# Designing a minibinder for RepC

The target is replication initiation protein RepC from Rhizobium, possibly just one domain of it.

Target sequence: SLNAGDLGTACPDAMEFIGDVRSDRDLIMGVSRMRGAFGVSASGWEEATREIGALCASATLVYVVQMQTRPAPGSDPIKNAGGYFRAMVRLIKAGQVDLPREIFKMKTVHL

Starting binder sequence: MEEVLKAVNILRFAALNSGASGRAFKVFLMDLGEIDDLVEVYGDIAGARRVLSEAEPYAKEFTKKVKPEDAKAILEDFEKVREALERA

Computed backbone of the complex, before any changes:
Amino acid sequence: SLNAGDLGTACPDAMEFIGDVRSDRDLIMGVSRMRGAFGVSASGWEEATREIGALCASATLVYVVQMQTRPAPGSDPIKNAGGYFRAMVRLIKAGQVDLPREIFKMKTVHL
Amino acid sequence: MEEVLKAVNILRFAALNSGASGRAFKVFLMDLGEIDDLVEVYGDIAGARRVLSEAEPYAKEFTKKVKPEDAKAILEDFEKVREALERA
């Protein structure tokens, strides 16, 4: 399951950019406010929240921002976070990415 | 409109790849997002020009702490956004 606590552990650099987040509601509001900084358009954000839900869309963008800031070992840096975000949303919608699993894996990288 | 959005995206990319951090950098990126929304959602070019002017001191501040070639590229891309907004 996705929650703000797990994201704080898995994606510390991205969560620092957003600021203090104490609940899932704070996460959604903070990410919604910051999405434009990474090139996610208002319409792209609205579509993502409609397709996979606000919490999952927020976690997706946090994950993408973390990977852009400090990529996993052996991974290429993300050069276009907005484009990567849209691709990730499509893969999550299609059931081809298990975002909670990817978040869990990131937790072990940063501990 | 598309010219402005493309120029902003080039500037964002240059800034994100510079290794910059800190408050000025974060505010600058938020301003770029606001410019995108003013142009794309509201068609408010005068508002976008104002936000760009307010972003300029943040750009000058954070680029002092990045490599000179990255600072030059960022400030050049900043001017291209200004020029695109003037043409809009």

All structures and binding outcomes here come from computed predictions of the interface, not from measurements.

## R12T and G33R

Is predicted binding better after the binder mutations R12T and G33R, or not?

Result: Not. It's far worse, and the starting design remains the incumbent, the best so far. In binder helix 1, R12 hydrogen-bonds to the backbone of target G36 and A37 and lies against F38 and G39; in helix 2, G33 only grazes G36 and A37. The mutant cannot be placed reliably. Threonine may be too short, arginine too bulky, or both.

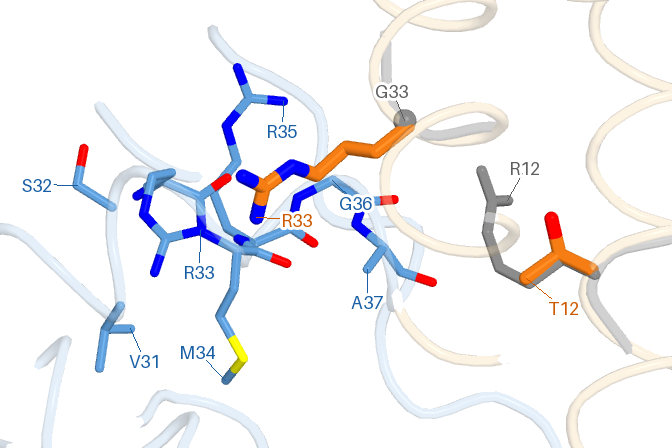
R12T and G33R overlaid on the incumbent's pose near target M34, R35, G36 and A37, with old side chains gray, new ones orange and target residues blue. Throughout, dashed lines are the polar contacts of just the one model drawn; the text follows the consensus of the predictions, so the two can differ.

## L16V, G33L and D36Y

Are L16V, G33L and D36Y bad news for predicted binding?

Result: Yes, very bad news. In the incumbent, L16 in helix 1 rests against target F38, while G33 and D36 in helix 2 skim target G36. No dependable binding arrangement emerges for the mutant. Larger side chains may crowd the target's helix, though the shorter valine could also contribute.

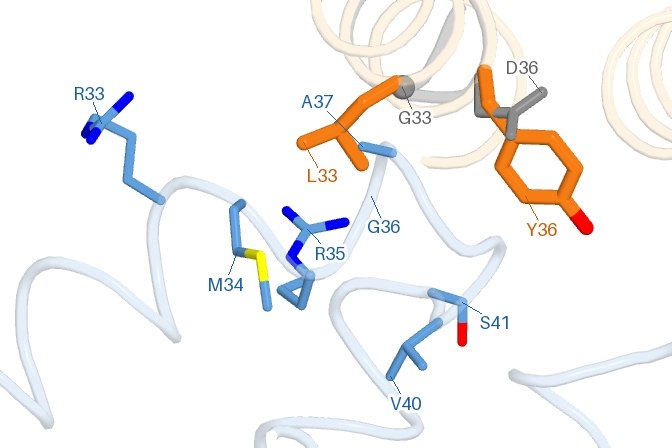
G33L and D36Y overlaid on the incumbent's pose near target R35, G36, A37 and S41.

## F13N

Is the modelled interaction likely to be reinforced by F13N?

Result: Yes, likely reinforced, and this mutant becomes the incumbent. F13 in helix 1 simply leans on target K79. Asparagine keeps that contact, adds N80, and hydrogen-bonds to Q68 and the backbone of A81. A small amide apparently suits this polar patch better than an aromatic ring.

Binder N9, N17 and K26 also gain hydrogen bonds, to target N80, Q68 and the F17 backbone respectively, while binder L16 leaves target F38.

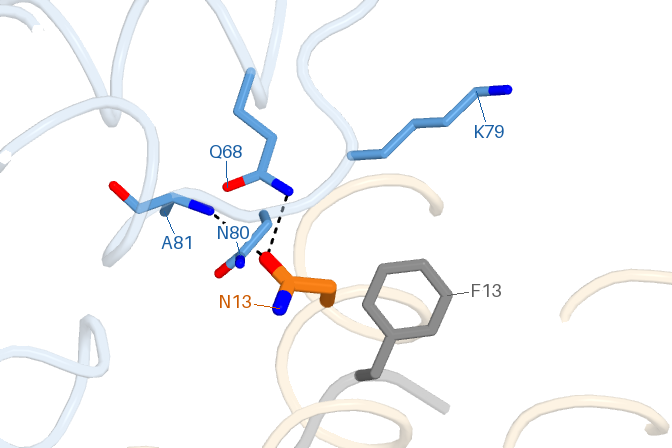
F13N beside target Q68, K79, N80 and A81.

## R12T, N13Q and N17L

Is predicted binding better after R12T, N13Q and N17L?

Result: No, far worse, with no trustworthy placement on the target. All three sit in helix 1. Threonine lacks R12's reach toward the target backbone, glutamine lengthens the amide that bonds to target Q68 and A81, and leucine cannot replace N17's hydrogen bond to Q68. Any of these could be responsible.

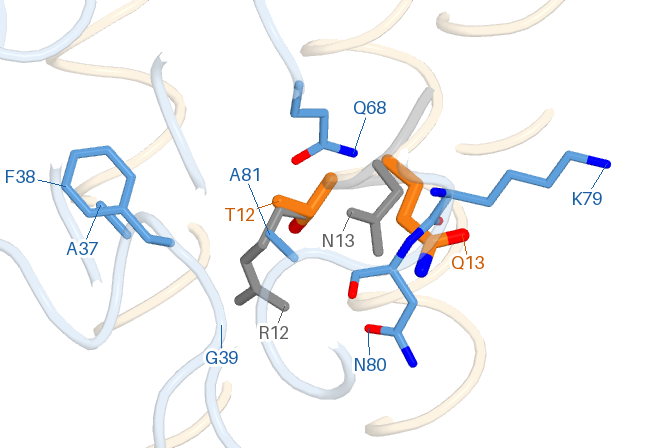
N13Q and R12T overlaid on the incumbent's pose near target A37, F38, Q68 and N80.

## V8T and E40D

Do V8T and E40D spell bad news for predicted binding?

Result: No, they are good news, and both carry forward. Position 8 in helix 1 has no consistent target contact as valine or as the more polar threonine. E40 in helix 2 brushes target S41, and the shorter aspartate makes no lasting contact. The contacts do not explain the gain.

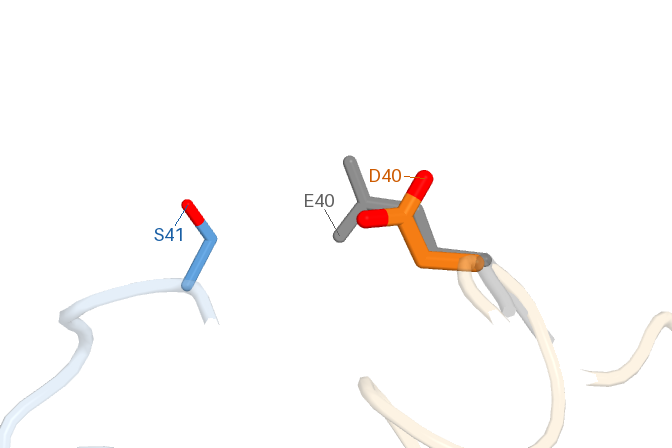
E40D near target S41.

## D44N

Is D44N likely to reinforce the modelled interaction?

Result: No, it is likely left about as is, so the incumbent stays. The mutation removes a negative charge from a binder loop, where neither residue engages the target.

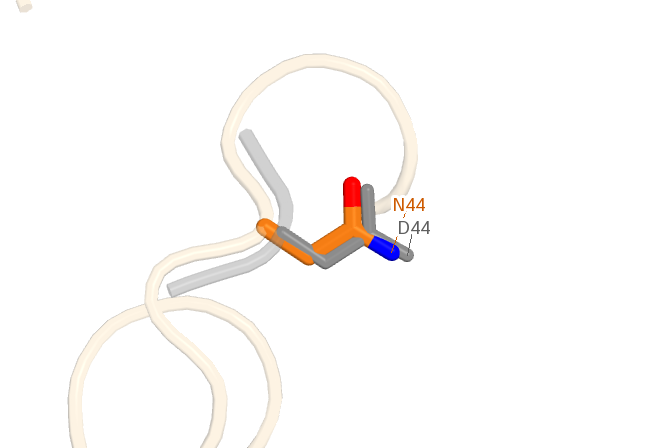
D44N, with no target residue close enough to show.

## M1N, S21K and D31H

Is predicted binding better after M1N, S21K and D31H, or not?

Result: Better, yes, and all three join the incumbent. Positions 1 and 21 lie in loops and 31 in helix 2, and none holds a stable target contact before or after. The binder becomes less negative, but the cause of the gain is unclear and no single mutation can take the credit.

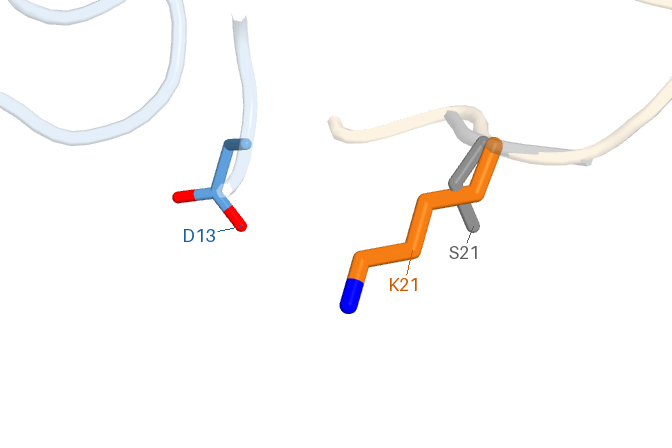
S21K near target D13.

## R12Q and L16G

Would R12Q and L16G be bad news for predicted binding?

Result: Yes, severely so; the mutant's position on the target is uncertain. Glutamine lacks the charge and length with which R12 meets target G36 through G39. Glycine removes the L16 side chain, which now rests against target Q68, and may also loosen helix 1.

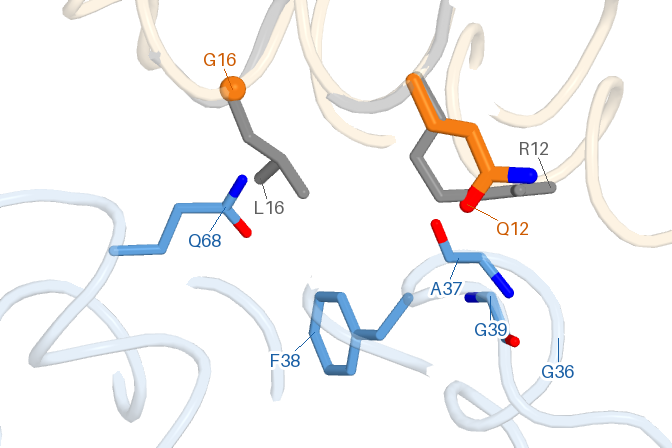
R12Q and L16G overlaid on the incumbent's pose near target G36, A37, F38 and Q68.

## F25A and L29E

Is the modelled interaction likely to be reinforced by F25A and L29E?

Result: No, likely badly undermined, and no convincing complex is predicted. In helix 2, F25 and L29 both press against target F17, and L29 also meets A37. Removing a ring and putting a charge into this hydrophobic patch plausibly spoils it, though the two effects cannot be separated.

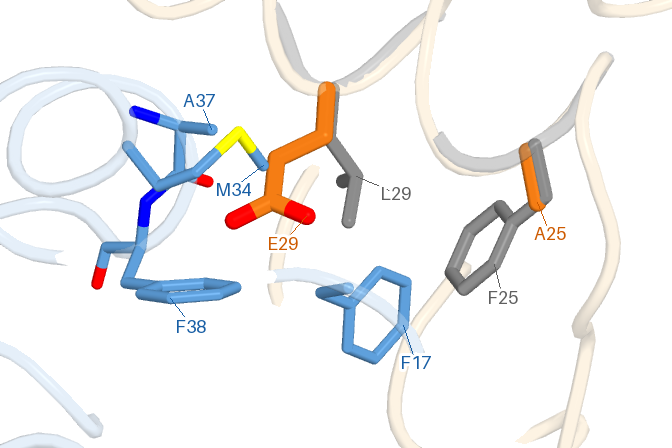
L29E and F25A overlaid on the incumbent's pose near target F17, M34, A37 and F38.

## K26R, M30Q and D37E

Is predicted binding better after K26R, M30Q and D37E?

Result: Not better; about unchanged, and the incumbent stays. These helix 2 swaps preserve most contacts. R26 still lies against target F17 and M34, though without lysine's hydrogen bond to the F17 backbone. Q30 touches M34 as methionine does, and E37 retains the salt bridge to target R35. Binder K21 gains a salt bridge to target D13 and binder L29 reaches F38, with no net benefit.

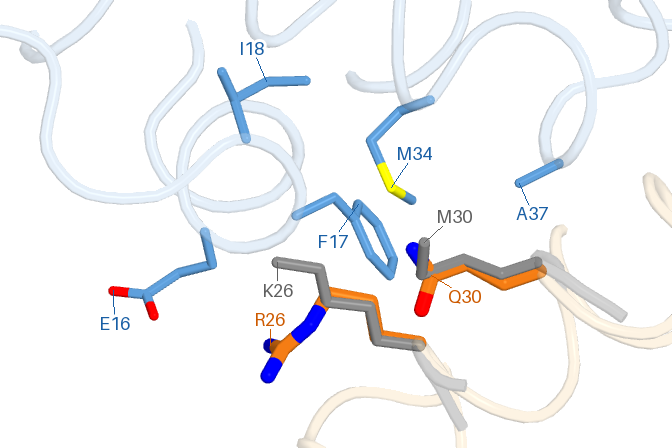
K26R and M30Q beside target E16, F17 and M34.

## R12Y, K26N and M30Q

Are R12Y, K26N and M30Q bad news for the binder's predicted hold?

Result: Yes, very bad news, leaving no reliable docking. Tyrosine cannot mimic R12's bonding from helix 1 to the backbone of target G36 and A37. In helix 2, asparagine may be too short to cover target F17 and M34 as K26 does. M30Q, facing M34, is tolerated in the previous mutant, so the other two are likelier causes.

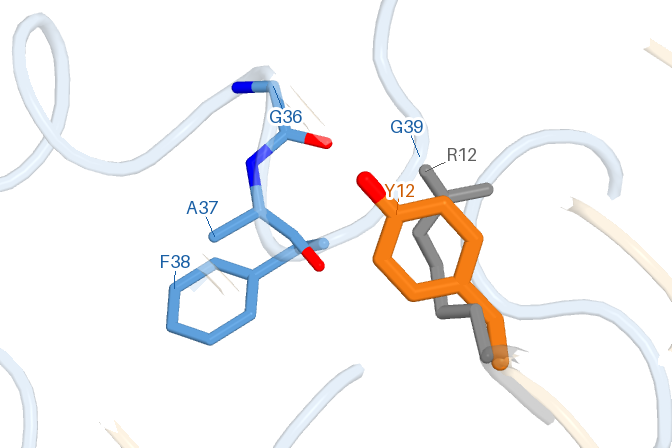
R12Y overlaid on the incumbent's pose near target G36, A37, F38 and G39.

## L16G, K26R and L29F

Are L16G, K26R and L29F likely to reinforce the modelled interaction?

Result: No, they likely undermine it. Helix 2 gains contacts: F29 adds target F38 to leucine's F17 and A37, and R26 forms a salt bridge with target E16, although it gives up M34 and the F17 backbone bond.

In helix 1, however, G16 scarcely reaches target Q68, and binder N9 and N13 lose their hydrogen bonds to N80, Q68 and A81. Those polar losses seem to outweigh the gains, whichever mutation causes them.

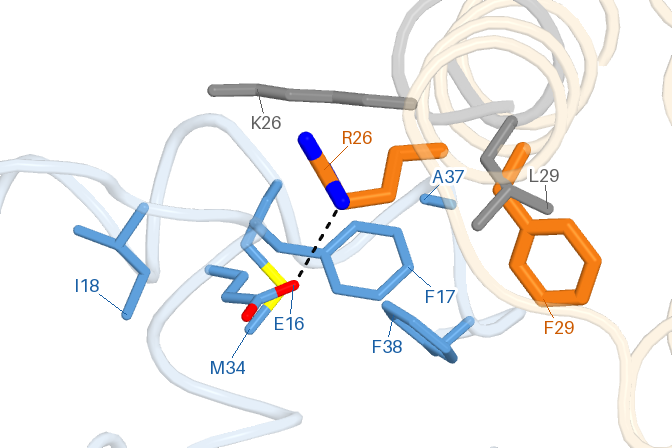
K26R and L29F beside target E16, F17, A37 and F38.

## N13K, F25Y and D37R

Is predicted binding better after N13K, F25Y and D37R, or not?

Result: Not. It's far worse, and the complex cannot be modelled with confidence. In helix 1, lysine replaces the amide bonded to target Q68 and A81 and brings positive charge near target K79. In helix 2, tyrosine adds a hydroxyl near target F17, and arginine puts a like charge opposite D37's partner, target R35. Repulsion is a plausible but unproven cause.

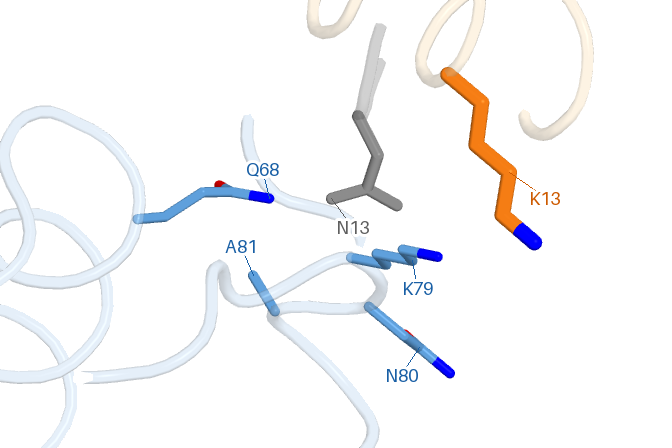
N13K overlaid on the incumbent's pose near target Q68, K79, N80 and A81.

## R12N

Is R12N bad news for predicted binding?

Result: Yes, very bad news. From helix 1, asparagine still bonds to the backbone of target A37, but loses arginine's bond to G36 and its contact with F38 and G39. Binder N9 also lets go of target N80. This single mutation shows how much depends on R12, probably through its reach and its hydrogen-bond donors.

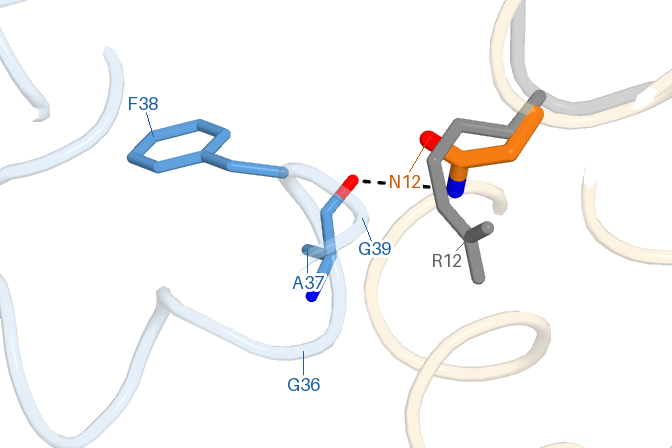
R12N beside target G36, A37, F38 and G39.

## D37N

Is the modelled interaction likely to be reinforced by D37N?

Result: No, likely left much as is, and the incumbent stays. The neutral amide in helix 2 loses aspartate's salt bridge to target R35, while binder K21 pairs with target D13 and binder L29 reaches F38. Either the R35 bridge contributes little or these gains offset its loss.

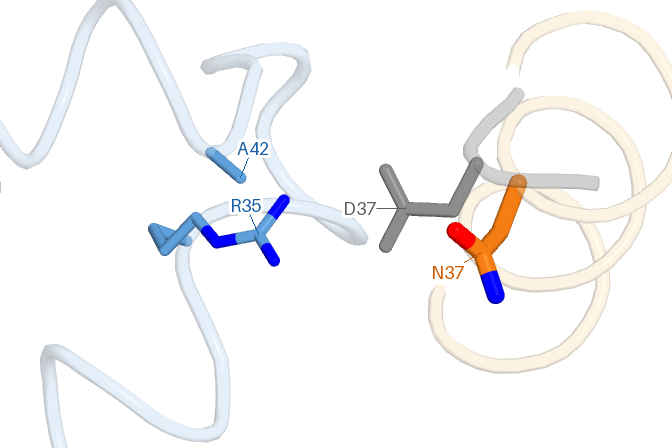
D37N near target R35 and A42.

## D40N

Is predicted binding better after D40N?

Result: Not better; essentially unchanged, so it is not kept. D40 in helix 2 has at most a glancing contact with target S41, and asparagine has no persistent one, suggesting that charge matters little here. The bridge from binder K21 to target D13 appears again without a clear gain.

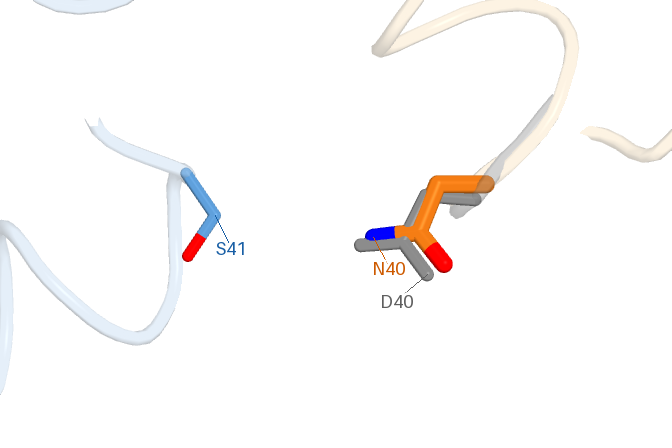
D40N near target S41.

## R12K

Does R12K spell bad news for predicted binding?

Result: Yes, the predicted loss is large. Lysine keeps the positive charge in helix 1 and a bond to the backbone of target G36, but loses the A37 bond and the contact with F38 and G39. Charge alone appears insufficient: arginine's flat, branched tip can bridge neighbouring backbone carbonyls in a way lysine does not here.

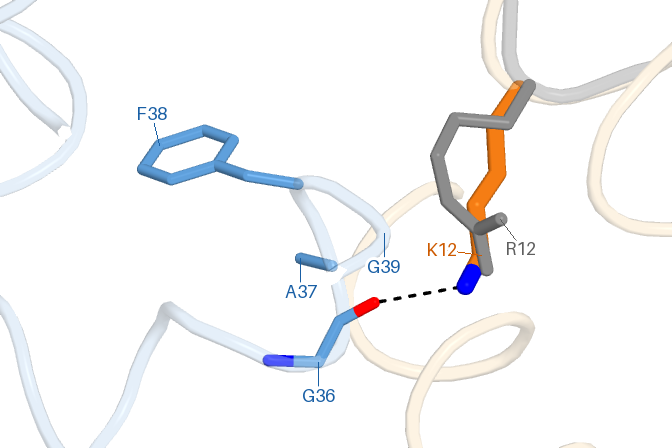
R12K beside target G36, A37, F38 and G39.

## The final design

The best design carries M1N, V8T, F13N, S21K, D31H and E40D. It is predicted to bind far better than the starting design, with a confidently modelled interface.

Final binder sequence: NEEVLKATNILRNAALNSGAKGRAFKVFLMHLGEIDDLVDVYGDIAGARRVLSEAEPYAKEFTKKVKPEDAKAILEDFEKVREALERA

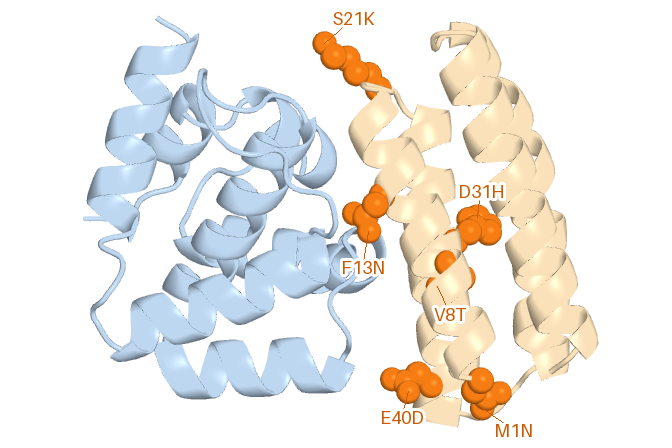
The whole final complex, with the target pale blue, the binder pale orange and side chains that differ from the start as orange spheres.

## What RepC wants from a binder

In binder helix 1, the predictions favor arginine at 12, bonded to the backbone of target G36 and A37; even lysine is a poor substitute. They favor asparagine over phenylalanine at 13, in a polar network with binder N9 and N17 that engages target Q68, N80 and A81. Binder L16 rests alongside, against Q68.

In helix 2, they favor hydrophobic side chains at 25 and 29 against target F17, and long ones at 26 and 30 against M34, though this evidence comes from combined mutations. Position 37 accepts aspartate, glutamate or asparagine, so its salt bridge to target R35 appears optional. The remaining retained mutations help in groups, for reasons the contacts do not reveal.

Above all, the predictions argue against replacing R12. More tentatively, they disfavor bulk at 33, glycine at 16, charge at 29, and positive residues at 13 or 37, facing target K79 and R35.